# Mutations in a minibinder modelled against a Clp protease N-terminal domain

The target is a Clp protease N-terminal domain-containing protein from Muribaculaceae, and the sequence used may cover just one domain. The binder is a 65-residue minibinder.

Target: TESQEAIQKAVELTRANGCQAIEPVHILKAVMSEGESLVKFIFAKTGANITTVNAAIDREIASQPKVSGGEPYLSRTSNDVLQRAIDIAKKQGDEYVTLEALLTALFEIASPASSILKDSGLTDKELKAAIEELRKGKKATDQSAEETYNSLNKYAINLNERARQGKLDPVIG

Starting binder: SPYLTKEDSEKLFSFLAENPSLTDEENVRIIEEVLDKKGIKDPAIKKIYILIFFNYLDEYRKANQ

In silico complex, binder last:
Amino acid sequence: TESQEAIQKAVELTRANGCQAIEPVHILKAVMSEGESLVKFIFAKTGANITTVNAAIDREIASQPKVSGGEPYLSRTSNDVLQRAIDIAKKQGDEYVTLEALLTALFEIASPASSILKDSGLTDKELKAAIEELRKGKKATDQSAEETYNSLNKYAINLNERARQGKLDPVIG
Amino acid sequence: SPYLTKEDSEKLFSFLAENPSLTDEENVRIIEEVLDKKGIKDPAIKKIYILIFFNYLDEYRKANQ
């Protein structure tokens, strides 16, 4: 799903920028890129400028602490964002986290990412109204929720299978 | 809400990385057991953690091949 891709992208962004902690700003950057149509729709409704928001996100990511080595981990605030996104998706009858639930959670949970969104002119009322309009169109094309739920689990398994099927050439001296 | 701290994440990752003979199913089971012990019960957040650990394991193994 798009949300699975956004989470994966956030991990990649964290690593690529020399960060260890996966912060809400990495998740927001991923949503901006993986959810381009969603973002364009919402920002058009609110008048927010995508280029300005992306620049603010990039500046914030650049300011994050850098590490030499170490594996990414989910920060407490990012965990809170994800928990809230899950709660939102459940209340809406979704069995998976949607990009709109992620964006709403990023807006609601206090962090530099929420500040960037609010400074762009986005309001709670406008965000909710835009999402409701978007979801009316999506419901007409929605697929089986059970198949979507299982896709996240399958993706995790497929990633590990690719690692095992990767080029493992032992050094033979 | 409950979450994996940096220390918890590093310990879990080290265990998984040091045991490359474990199957995907065994890795998932171990990750879920740790999450359960830390109070992270929601299956949806568990799947996100699994995705993160598998992504990192994949990159680790590529770098050490």

The target's site combines helices, which supply Ile7, Val11, Arg15 and a stretch from Arg76 to Lys90, with loops carrying Gln20 and Glu71 to Leu74. The starting binder meets it through its N-terminal loop, first and third helices, and the loop before the third.

Structures and effects on binding all come from a predictive model's assessment of the interface, not from measurement. Each candidate is made from, and compared with, the running best.

## E10S + I45V

Binder Glu10 hydrogen-bonds to target Gln20 and sits near the like-charged Glu71, while binder Ile45 rests on target Leu82, Gln83 and Ile86. The candidate ranks lower and is set aside. In a shifted pose, Ser10 hydrogen-bonds to target Glu71 instead, and Val45 touches only target Ile86. Lost packing may outweigh the relief of charge repulsion.

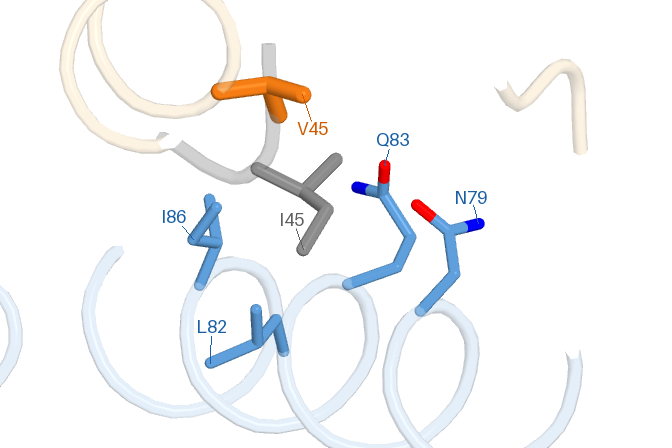
I45V beside target Leu82, Gln83 and Ile86, with the old side chain gray, the new one orange and target residues blue. Only one of the repeated predictions is pictured each time, with dashes for its possible hydrogen bonds; only those that persist from model to model count as bonds in the text.

## Y3K + N55Q

In the binder's N-terminal loop, Tyr3 lies against target Arg76 and Asn79. Third-helix Asn55 touches target Val11 and hydrogen-bonds to Arg15. Predicted affinity is far lower, and the model cannot place the binder reliably. A lysine might be repelled by target Arg76, but no contacts are available to test this.

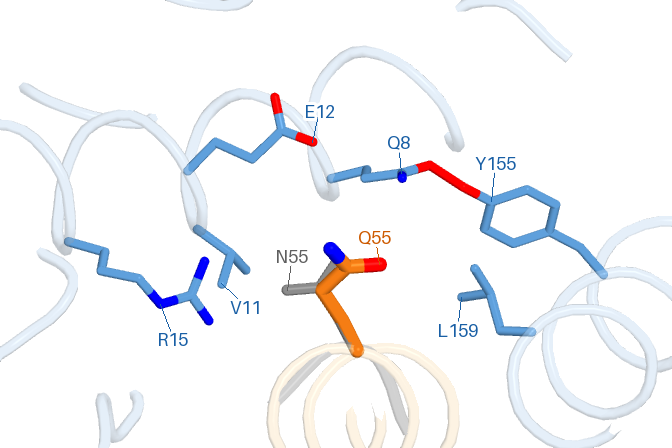
N55Q, laid onto the earlier pose, near target Val11 and Arg15.

## Y3F + P43T

Y3F removes the hydroxyl from the binder ring that meets target Arg76 and Asn79, and P43T replaces a third-helix proline with no stable target contact. The pair is predicted to weaken binding greatly. Phe3 keeps target Asn79 but loses Arg76, and binder Pro2 loses its backbone hydrogen bond to Asn79. The hydroxyl may help seat the loop, though Thr43 could also disturb its own helix.

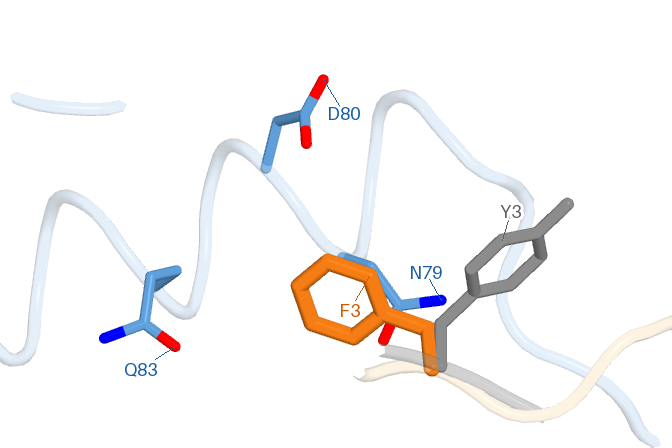
Y3F near target Asn79 and Gln83, with the old binder laid onto the new pose.

## E10K + I50M

E10K reverses the charge of the binder residue beside target Gln20 and Glu71, while binder Ile50 has no lasting contact. This candidate probably ranks lower and is not kept. Lys10 touches target Glu71 without forming a salt bridge, and the hydrogen bond to Gln20 disappears, as does that between binder Pro2 and target Asn79. Opposite charge alone seems not to compensate.

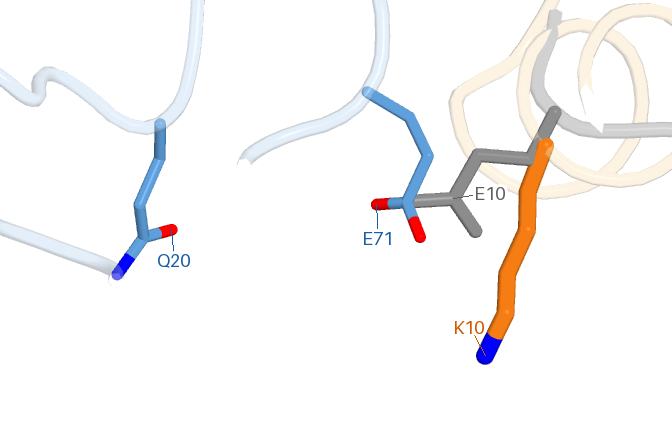
E10K beside target Gln20 and Glu71.

## K6N + I48W

Lys6, in the binder's first helix, leans on target Tyr73, and binder Ile48 sits against target Ile7 and Leu82. The candidate is predicted to bind much more weakly. Asn6 still meets target Tyr73, while Trp48 spreads onto target Ser3, Ile86 and Val97 as the binder moves. The indole may be too bulky for this hydrophobic patch, despite touching more of it.

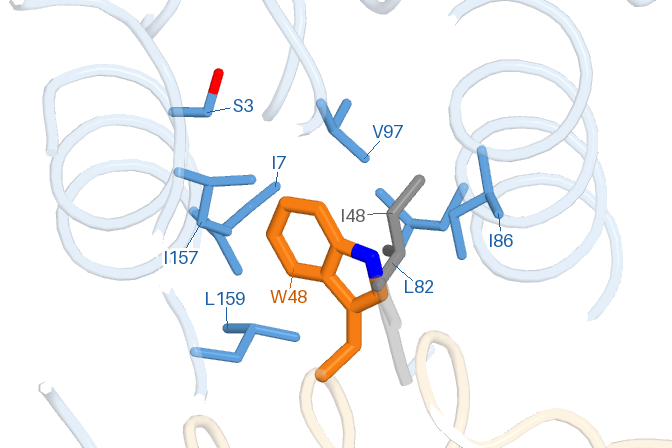
I48W among target Ser3, Ile7, Leu82, Ile86 and Val97.

## L51M + E59R

Both positions are on the binder's third helix, where Leu51 contacts target Ile7 and Glu59 contacts target Arg15. The candidate ranks higher and becomes the running best. Met51 reaches target Gln4 and Gln8 as well as Ile7, and Arg59 lies against target Arg15 despite their shared charge. Flexible methionine may fit the helix surface better, although neither mutation is tested alone.

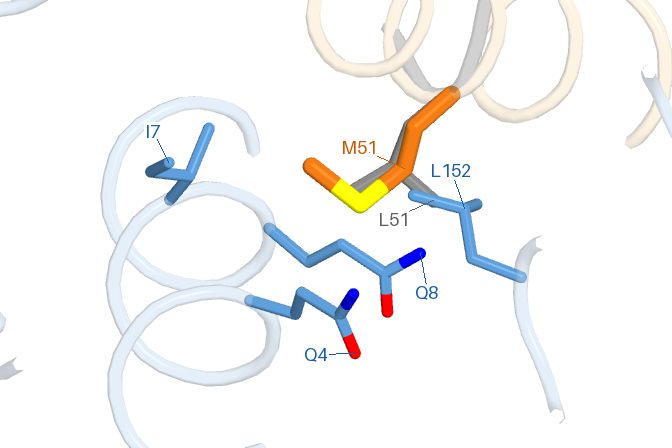
L51M against target Gln4, Ile7 and Gln8, with the old binder laid onto the new pose.

## E25Y + K47F

Glu25, in the binder's second helix, has no consistent target contact, and binder Lys47 only grazes target Leu152 and Ala156. Replacing both with aromatics is expected to hurt severely, and no dependable pose emerges. Such slight original contacts do not explain the loss.

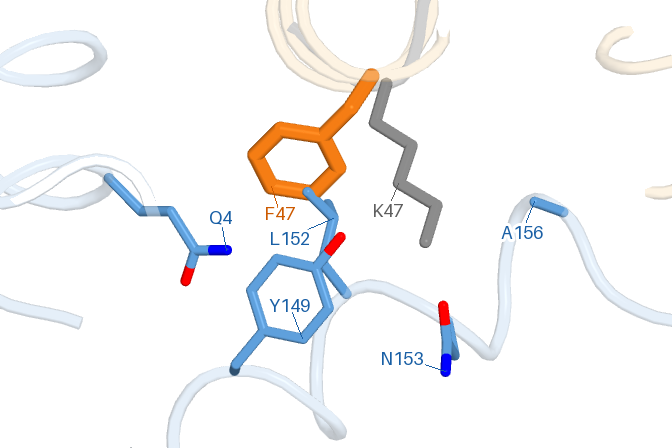
K47F, laid onto the earlier pose, near target Leu152 and Ala156.

## E33I + I45V

Glu33 of the binder's second helix makes no regular contact, while binder Ile45 now rests on target Leu82 and Ile86. The result ranks far lower. The pose changes, Ile33 stays off the target, and Val45 again retains only target Ile86. Valine may be too short here, though it has a companion mutation both times.

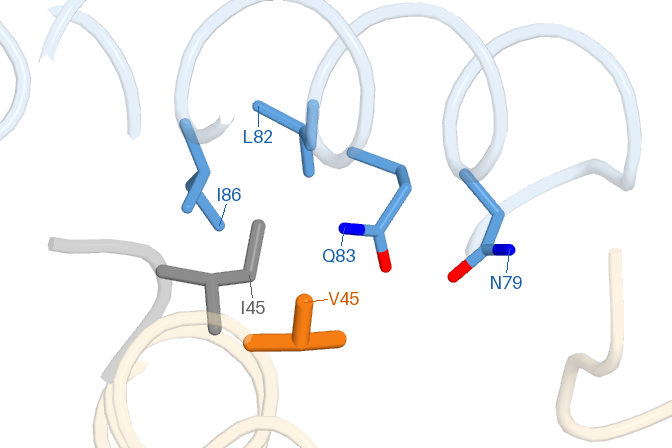
I45V near target Leu82, Gln83 and Ile86.

## R29T + Y49F

Binder Arg29, in the second helix, touches target Ala163. Binder Tyr49 lies on target Leu74 and hydrogen-bonds to Asn79. Predicted affinity falls sharply. Thr29 leaves the target, and Phe49 keeps target Leu74 but cannot make the hydrogen bond. That missing link plausibly lets the binder slip into the altered pose seen here.

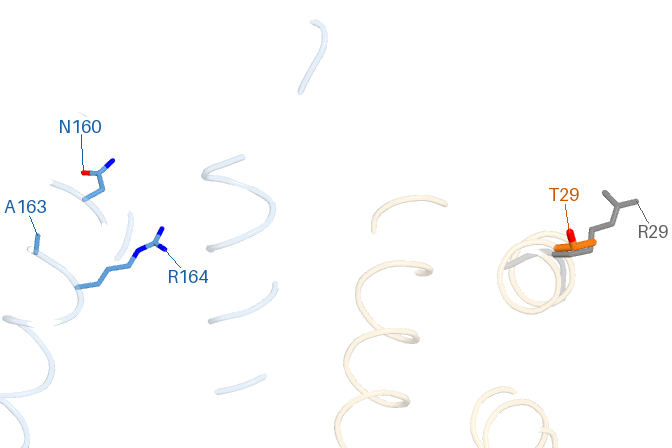
R29T near target Asn160, Ala163 and Arg164.

## R29Y + M51Q

These mutations replace binder Arg29, next to target Ala163, and binder Met51, which spans target Gln4, Ile7 and Gln8. The ranking is about the same, so the running best stays. In a shifted pose, Tyr29 makes no stable contact, while Gln51 keeps target Ile7 and hydrogen-bonds to the backbone of target Gln4. The Ala163 contact thus looks dispensable, pointing to Y49F as the likelier problem in the previous candidate.

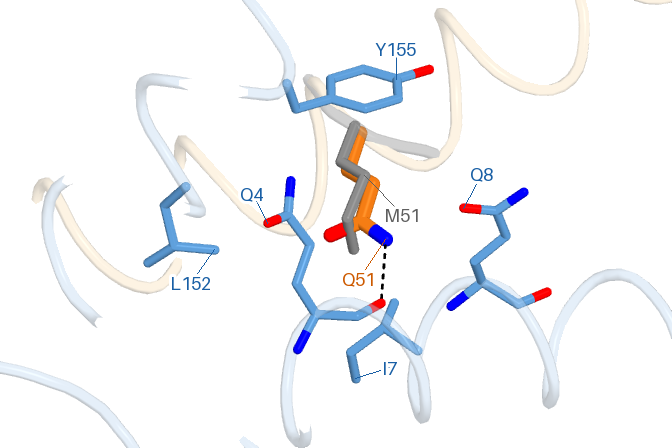
M51Q beside target Gln4, Ile7 and Gln8, with the old binder laid onto the new pose.

## Y3M + I50L

Binder Tyr3 covers target Arg76 and Asn79, and binder Ile50 now touches target Tyr155. Much weaker binding is predicted. Met3 keeps both of tyrosine's partners, but Leu50 loses its contact and the binder moves. Touching the same residues may not substitute for tyrosine's flat, hydroxyl-bearing ring, although I50L could share the cost.

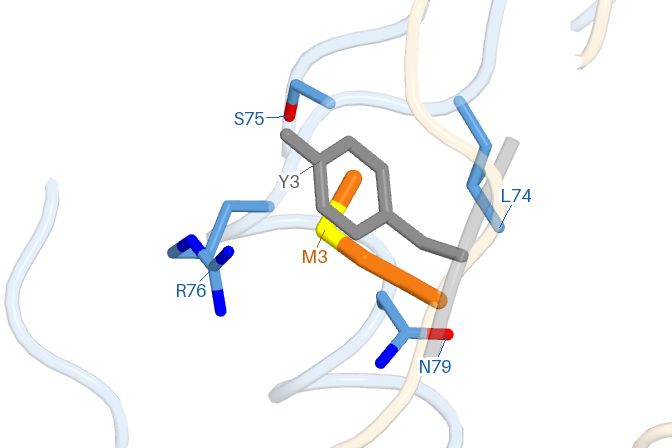
Y3M beside target Arg76 and Asn79.

## P2G + Y56L

The backbone of binder Pro2 hydrogen-bonds to target Asn79. Binder Tyr56 touches target Val11, Glu71 and Pro72, and hydrogen-bonds to the Pro72 backbone. This candidate is predicted to bind more tightly and is carried forward. Gly2 preserves the backbone bond, while Leu56 touches only target Pro72. Binder Glu10 regains its hydrogen bond to target Gln20, and binder Asn55 loses its bond to target Arg15. A freer terminus or a smaller hydrophobic side chain may ease the fit, but the contacts do not settle why.

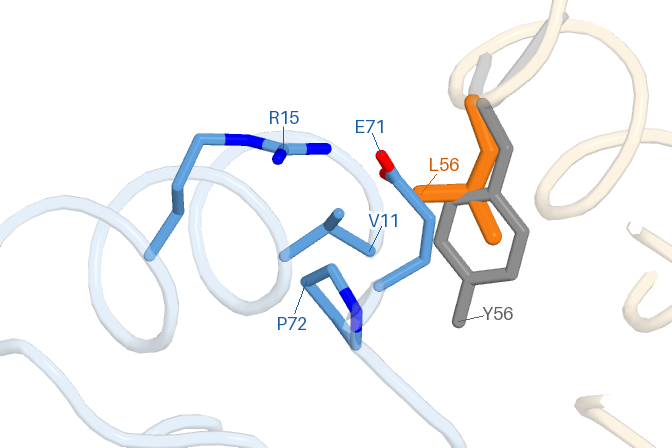
Y56L near target Val11, Glu71 and Pro72, with the old binder laid onto the new pose.

## S9M + L56K

Ser9, in the binder's first helix, brushes target Tyr73, and binder Leu56 rests on target Pro72. The pair ranks far lower and yields no trustworthy pose. Lysine may suit the nonpolar proline ring poorly, or methionine may crowd the target loop.

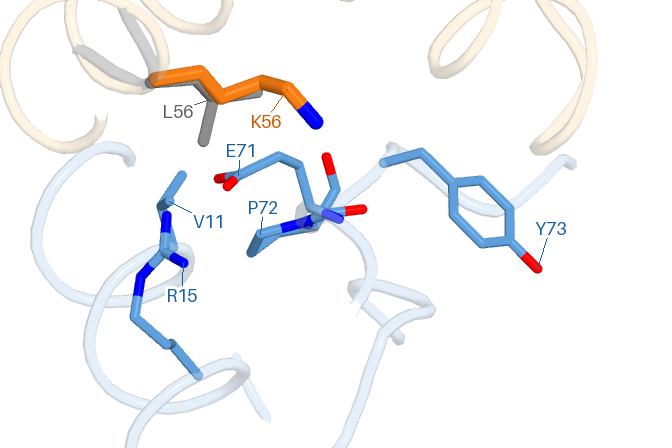
L56K, laid onto the earlier pose, near target Arg15, Glu71 and Pro72.

## I40V + I45L

Binder Ile40 sits in a loop without steady target contact, and binder Ile45 meets target Leu82 and Ile86. Predicted affinity is higher, making this the running best. The pose adjusts, with Val40 still off the target and Leu45 trading target Leu82 for Gln83 while keeping Ile86. Leucine branches farther from the backbone than isoleucine or valine, which may suit this surface, though Val40 could contribute indirectly.

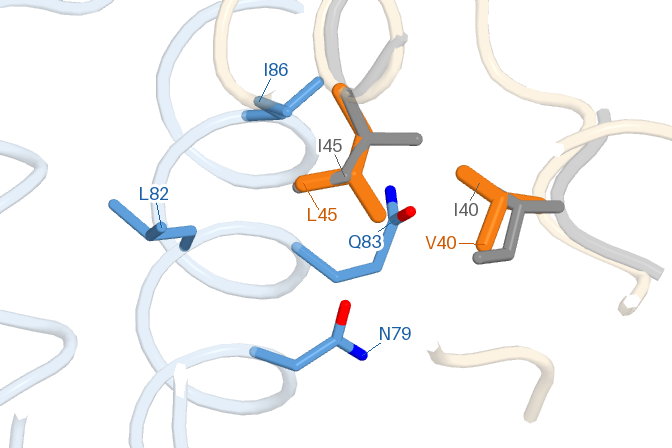
I45L and I40V, with target Leu82, Gln83 and Ile86.

## Y49S + R59W

Binder Tyr49 links target Leu74 and Asn79, while binder Arg59 lies along target Arg15. The changes are predicted to weaken binding substantially. Ser49 loses both partners, and Trp59 only skims target Glu12 and Arg15. The binder moves, and its Gly2 also lets go of target Asn79. Together with Y49F, this suggests that position 49 needs a hydroxyl held out on a ring.

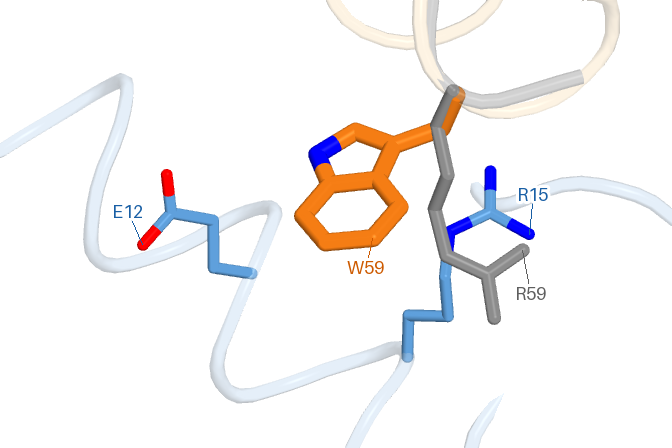
R59W near target Glu12 and Arg15, with the old binder laid onto the new pose.

## M51L + R59D

Binder Met51 contacts target Gln4, Ile7 and Gln8, and binder Arg59 adjoins target Arg15. Predicted affinity is essentially unchanged, and the running best is retained. In a shifted pose, Leu51 keeps those contacts and adds target Tyr155, while Asp59 forms a salt bridge with target Arg15. Neither methionine nor a particular charge at 59 appears essential, unless the two effects cancel.

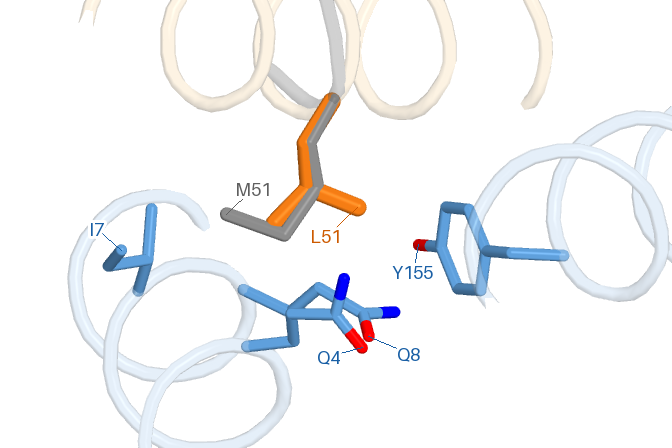
M51L beside target Gln4, Ile7, Gln8 and Tyr155, with the old binder laid onto the new pose.

## Y3A + K6F

Binder Tyr3 sits on target Arg76 and Asn79, and binder Lys6 on target Tyr73. The candidate ranks far lower, with no reliable placement. Losing the tyrosine ring is a plausible cause, in line with the other substitutions at position 3, but K6F may add to it.

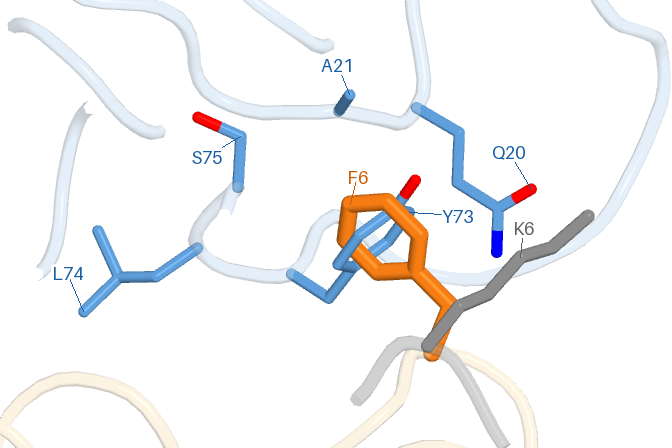
K6F, laid onto the earlier pose, near target Tyr73 and Leu74.

## What the predictions favor

The overall best carries P2G + I40V + I45L + L51M + Y56L + E59R. It ranks far higher than the start, and its interface is predicted with confidence.

Final binder: SGYLTKEDSEKLFSFLAENPSLTDEENVRIIEEVLDKKGVKDPALKKIYIMIFFNLLDRYRKANQ

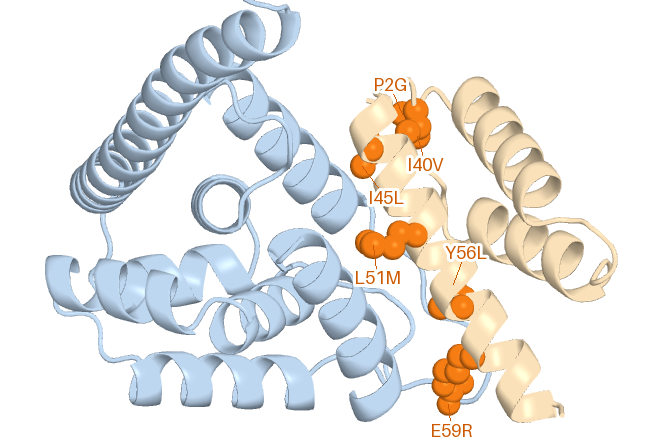
The final complex, with the target pale blue, the binder pale orange and side chains that differ from the start as orange spheres.

The predictions favor a binder helix with medium-sized hydrophobic side chains: Leu45 on target Gln83 and Ile86, Ile48 on target Ile7 and Leu82, Ile52 on target Ile7, Val11 and Leu74, and Leu56 on target Pro72. Target Asn79 appears to be the polar anchor, engaged by the binder's Gly2 backbone, Tyr3 and Tyr49. Every candidate replacing either tyrosine ranks far lower. Binder Glu10 hydrogen-bonds to target Gln20, and the untested binder Asp42 pairs with target Lys90.

Binder position 51 appears to accept methionine, leucine or glutamine, and position 59 either charge. Because mutations come in pairs, these preferences remain inferences. The predictions argue against removing either tyrosine's ring or hydroxyl, shortening position 45 to valine, enlarging position 48 to tryptophan, or placing lysine at 56.